# A nanobody against an Actinomycetes endonuclease domain-containing protein

The binder covers a largely hydrophobic surface of the target, where β-strands lie beside a helical stretch. The target is an endonuclease domain-containing protein from Actinomycetes, possibly a single domain of it, and the binder is a nanobody (VHH). Nothing here is measured: every structure and every outcome is a computed prediction.

Target sequence: MGRVDMLVGSRLVIEVDSVAHHTDASAYSNDRRRDLELVSRGYLVVRITWHQVMYDWERVEQHILEIVGAGDHLGRVRAA

Starting nanobody: DVQLVESGGGLVQAGGSLGLSCAASGTDFIVLLTGWYRQAPGKQREMVATSALDGDTNYADSAKGRFTISRDNAKNTVYLQMNSLKPEDTAVYYCNYRILSPSPPLGNYWGQGTQVTVSS

Residues are numbered sequentially along each chain, not by an antibody scheme. At the start, the binder's I30, L53, L100 and P102 rest on the target's strands, while L33, A52, R98, L106 and N108 meet the helical side. Binder L32 and P105 span the two. Each trial is compared with the parent sequence, meaning the best design up to that point.

## The strand face and the CDR2 edge

Trial 1 combines L53T in CDR2 with P102Y and L106F in CDR3, and is expected to hurt badly. In the parent, L53 lies against target V4, P102 against M6, and L106 among I48, W57, V60, E61 and I64. The variant cannot be placed reliably on the target. Aromatic rings may be too bulky for these CDR3 sites, though the smaller threonine could also contribute.

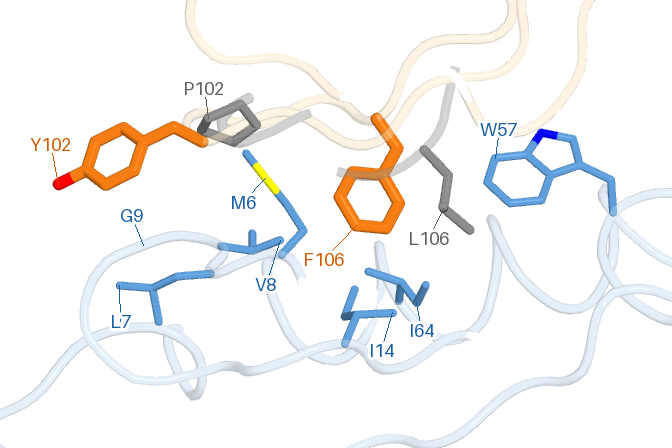
L106F and P102Y near target M6, W57 and I64, with old side chains in gray, new ones in orange and target residues in blue. Only one of the repeated predictions is pictured each time, with dashes for its possible hydrogen bonds; a bond that most other predictions lack is treated as absent in the text.

Trial 2 makes D54N and N58R in CDR2, a pair that is expected to help. Binder D54 only grazes target S18, whereas the neutral asparagine sits against V19 and W50. N58 has no lasting contact, but the longer arginine reaches target M54 and Y55 and hydrogen-bonds to the latter. Shedding a charge beside nonpolar residues and gaining reach are both plausible benefits. Both swaps enter the parent sequence.

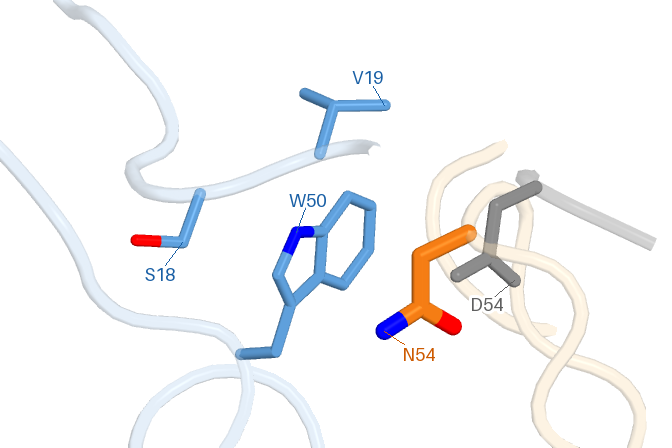
D54N with target S18, V19 and W50.

## CDR3 along the helix

In trial 3, P105G, L106A and N108T together are expected to help. Glycine keeps only a light touch on target V8 and I64, where proline packed, and also brushes I14. Alanine retains W57, E61 and I64 but gives up I48 and V60. Threonine replaces simple packing on W57 with hydrogen bonds to W57 and E61, and its backbone also bonds to E61.

Nearby, binder P102 gains a backbone-to-backbone hydrogen bond with target G9, and P104 settles on L65. Smaller side chains may let the loop lie closer and make these bonds. All three swaps are carried forward.

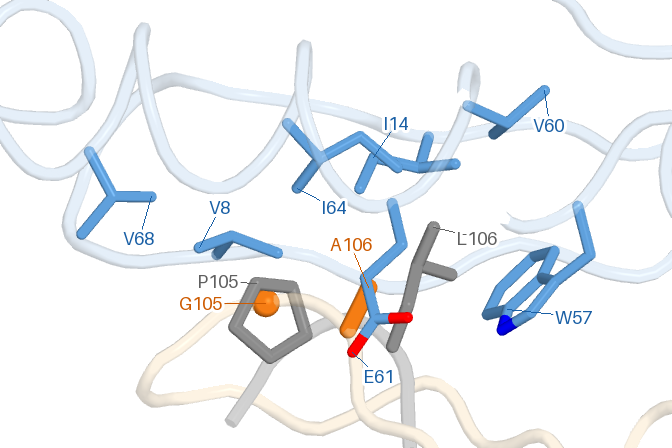
L106A and P105G among target V8, I14, W57, E61 and I64.

## Around target M6 and M54

A large setback is predicted for trial 4, where I30L and L33R in CDR1 and L53M in CDR2 are expected to hurt. The parent uses I30 to cover target V4 and M6, L33 to cover M54, and L53, by now, to cover W50. No dependable binding mode emerges for the variant. A charge against methionine is the most obvious mismatch, although the two milder swaps cannot be cleared.

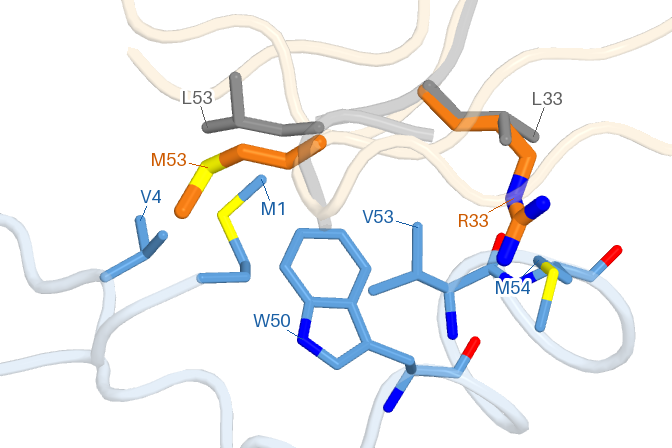
L33R and L53M laid onto the parent's pose, near target V4, W50 and M54.

Trial 5 changes CDR3 with R98H, I99M and P102Y, and is expected to hurt severely. Parent R98 hydrogen-bonds to the backbone of target V53 and M54 and lies on W57. I99 skims W57, and P102 holds M6 and G9. None of the replacements keeps a stable contact, and the binder shifts, also losing R58's bond to target Y55 and P104's contact with L65. Histidine probably lacks the reach to stand in for arginine, but its share is unknown.

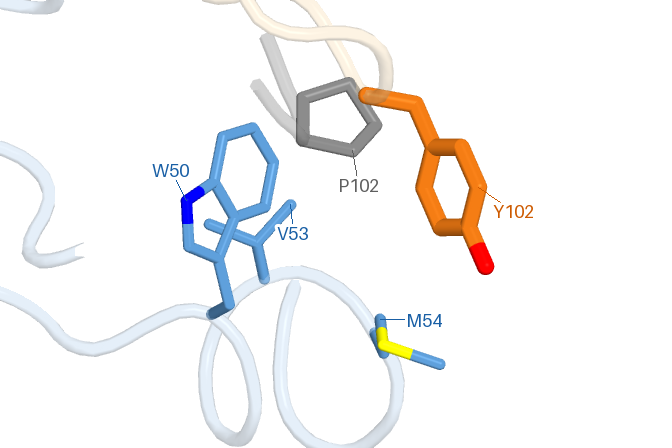
P102Y with target W50, V53 and M54, the parent binder being laid onto the variant's pose.

L33N, R98F and P102L make up trial 6, which is expected to hurt greatly. Asparagine puts a polar group where leucine covered target M54. Phenylalanine cannot donate arginine's hydrogen bonds, and leucine lacks the ring that constrains the backbone beside target G9. Any of these could explain why the model finds no convincing placement.

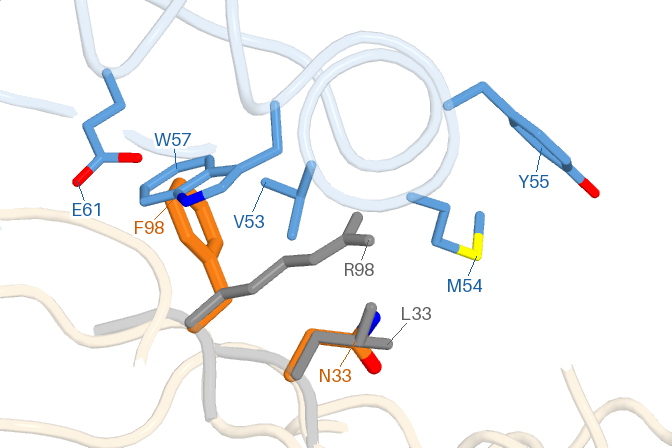
R98F and L33N laid onto the parent's pose, beside target V53, M54 and W57.

Trial 7 introduces F29T, G55A and I99S, one in each CDR, and the set is expected to hurt badly. The variant has no trustworthy pose, yet F29 merely brushes target M6, I99 brushes W57, and G55 has no regular partner. The contacts do not explain this result. These residues may instead support the shapes of the binder's own loops.

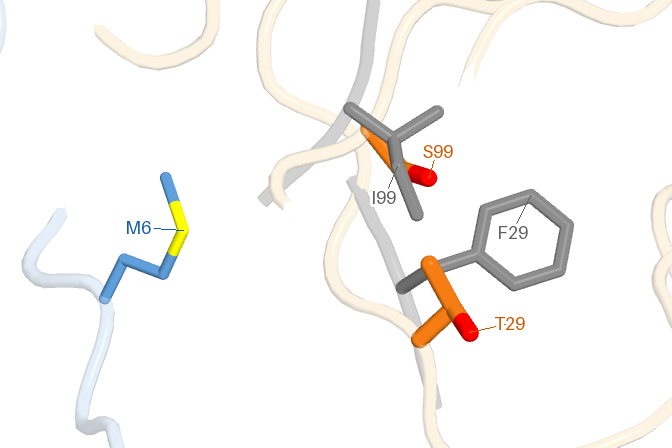
I99S and F29T, with target M6.

With D56E and T57I in CDR2, trial 8 is expected to make no real difference. The longer glutamate packs against target M54, which aspartate only grazes, while binder position 57 stays without a firm contact. A little extra packing at this edge seems to count for little, and the parent sequence is kept.

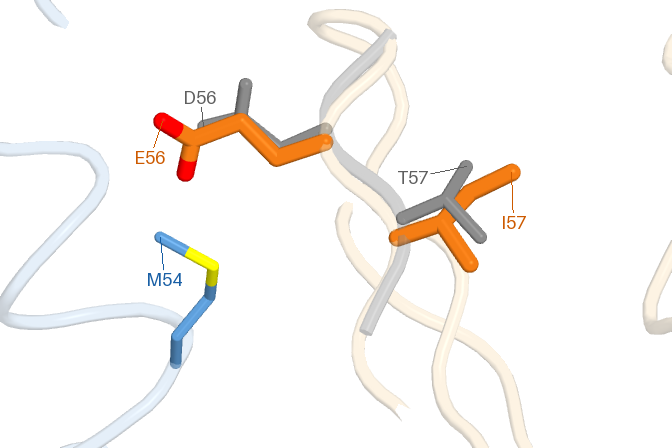
D56E and T57I near target M54.

Trial 9 brings L33F, P102A and G105Q, which are expected to hurt by a wide margin. The parent has L33 on target M54, P102 on M6 and G9, and G105 close to V8, I14 and I64, while the variant yields no credible complex. Phenylalanine preserves the nonpolar character of position 33 but changes its shape. Alanine may loosen the loop, and glutamine may crowd it.

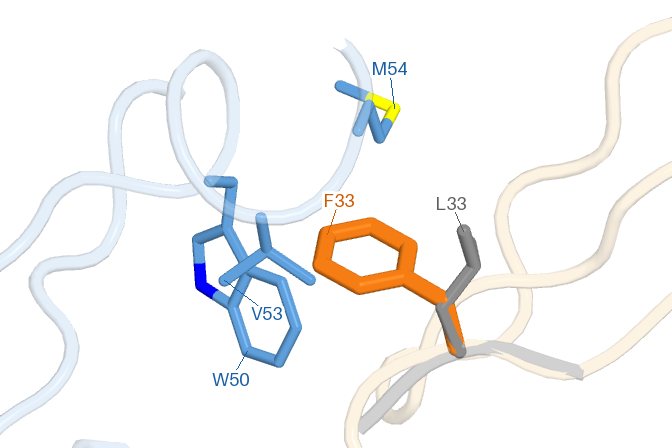
L33F laid onto the parent's pose, facing target W50, V53 and M54.

## The CDR3 tip and its flanks

The S103V and P104S pair of trial 10 is expected to help. S103 has no consistent contact, whereas valine lightly touches target V8, V68 and H73. Serine trades proline's packing on L65 for a lighter touch on L65 and V68. Such faint contacts explain the gain only weakly, though a nonpolar valine and a more flexible tip may suit this rim. Both swaps join the parent sequence.

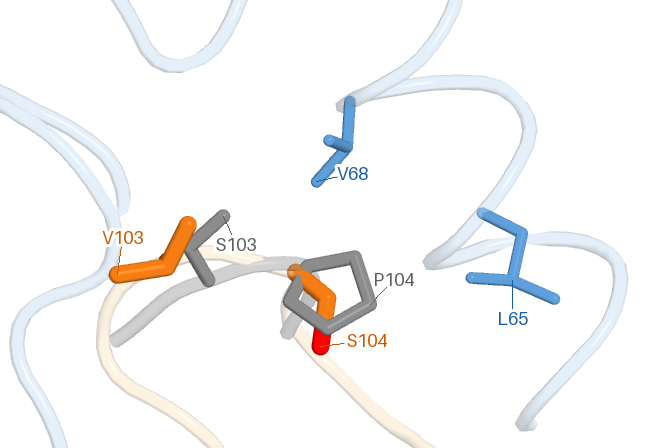
P104S and S103V beside target L65 and V68.

Trial 11 pairs L32F with R98V and is expected to hurt heavily. Parent L32 nests among target V16, W50, V53 and W57, where a phenyl ring may not fit. Valine can neither reach as far as R98 nor supply its side-chain hydrogen bonds to the target backbone. The variant cannot be positioned with confidence, and either swap might be responsible.

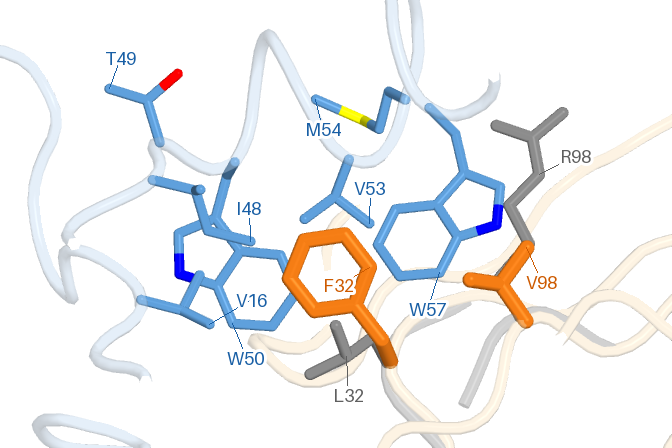
L32F and R98V laid onto the parent's pose, among target V16, W50, V53, M54 and W57.

In trial 12, G105M, G107W and T108R are expected to hurt considerably. Where the glycines only skim the surface, methionine now packs on target V68 and tryptophan on V8 and I64. Arginine lies on W57 and forms a salt bridge with E61, and binder A52 picks up target M54.

Against these gains, T108's hydrogen bonds disappear, A106 leaves W57 and E61, and R98 loses its bond to the M54 backbone. The added bulk appears to pry CDR3 off the helix, so the new contacts come at the cost of more useful ones.

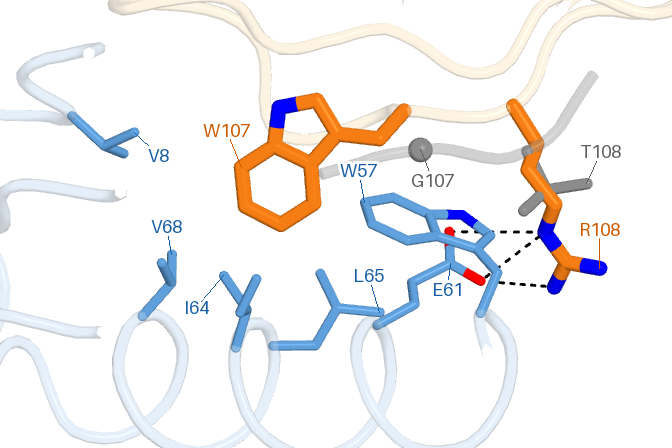
T108R and G107W near target V8, W57, E61 and I64.

Trial 13, P102L with T108P, is expected to hurt sharply, and no reliable pose is found. Both positions make backbone hydrogen bonds in the parent, P102 with target G9 and T108 with E61. Proline at 108 has neither a backbone NH nor a hydroxyl, and leucine at 102 may alter the bend of the loop. CDR3 could thus lose its hold on both sides.

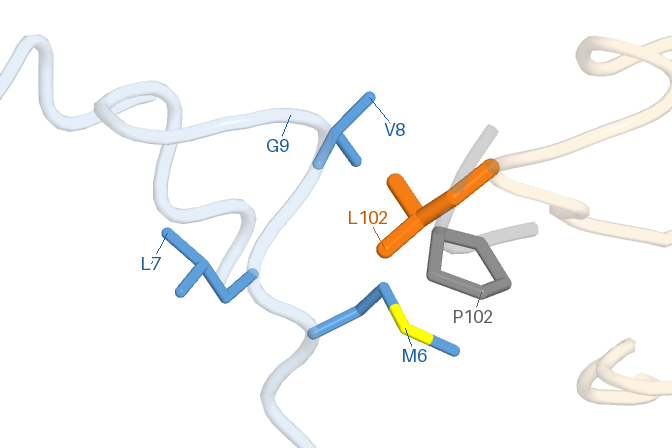
P102L laid onto the parent's pose, beside target M6, V8 and G9.

## The helical patch and the loops around it

Trial 14 tests D56E and I99V, and is expected to neither help nor hurt appreciably. Binder D56 already rests on target M54 in this parent, and glutamate does the same. Valine brushes W57 just as isoleucine does. Both swaps preserve the chemistry and the contacts, and the parent sequence stands.

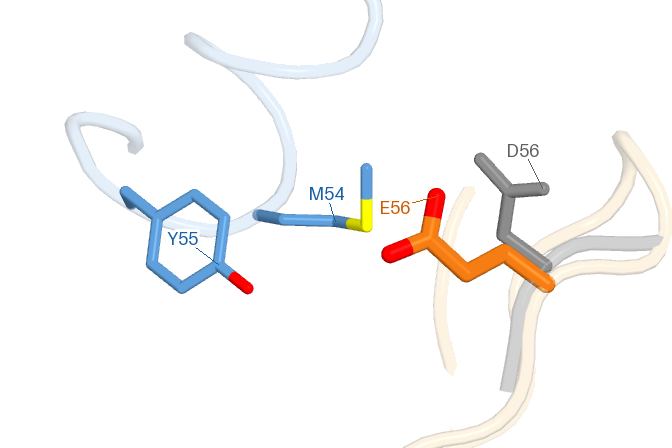
D56E next to target M54 and Y55.

Together, the L32G, L100F and G107E swaps of trial 15 are expected to hurt a great deal. Glycine removes the side chain that fills the space between target V16, W50, V53 and W57. Phenylalanine enlarges the one lying on M6 and I14, and glutamate brings a negative charge close to target E61. Each is a plausible reason for the lack of a well-defined complex.

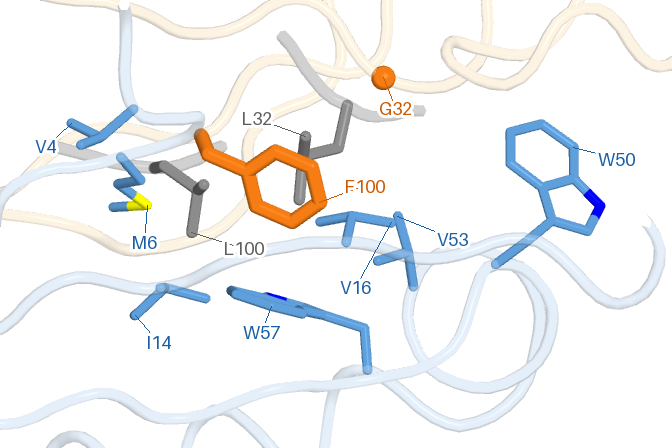
L100F and L32G with target M6, I14, V16, W50, V53 and W57.

For trial 16 the swaps are L33R and G107M, and they are expected to hurt substantially. Arginine replaces the leucine on target M54, and methionine adds bulk where glycine passes close to W57 and E61. The model gives no secure placement. Both positions have fared poorly before, but always alongside other swaps, so the blame cannot be divided.

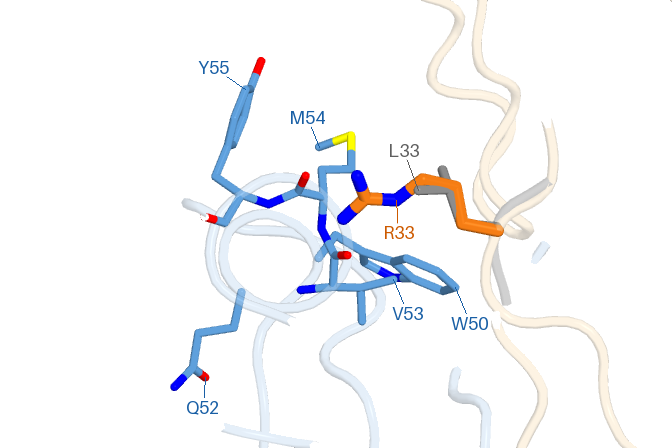
L33R laid onto the parent's pose, near target W50, V53, M54 and Y55.

## The whole interface

The best design comes from trial 10 and carries D54N, N58R, S103V, P104S, P105G, L106A and N108T. It is predicted to be far better than the start, with a confidently modelled interface.

Final nanobody: DVQLVESGGGLVQAGGSLGLSCAASGTDFIVLLTGWYRQAPGKQREMVATSALNGDTRYADSAKGRFTISRDNAKNTVYLQMNSLKPEDTAVYYCNYRILSPVSGAGTYWGQGTQVTVSS

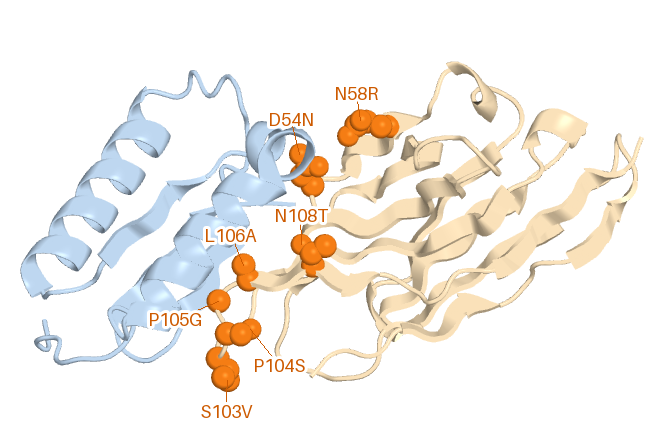
The final complex, with the target in pale blue, the binder in pale orange and side chains that differ from the start as orange spheres.

## What this target wants

Because every trial combines swaps, preferences at single positions are inferences. The predictions favor medium-sized aliphatic side chains over the hydrophobic center: binder I30 on target V4 and M6, L32 among V16, W50, V53 and W57, L33 on M54, and L100 on M6 and I14. Binder A52, L53 and a neutral N54 cover target W50.

Around that center, the predictions favor well-placed hydrogen bonds. Binder R98 reaches the backbone of target V53 and M54, R58 reaches Y55, and T108 engages W57 and E61. Proline at binder 102 packs on M6 while its backbone bonds to G9. Small residues at 105 to 107 appear to let CDR3 lie close to the helix, and conservative swaps at 56 and 99 are tolerated.

The changes to avoid, on these predictions, are replacing R98 or P102, putting charged or polar groups at 33, exchanging the central leucines for aromatics, and enlarging 105 to 107, even when the larger side chains add contacts.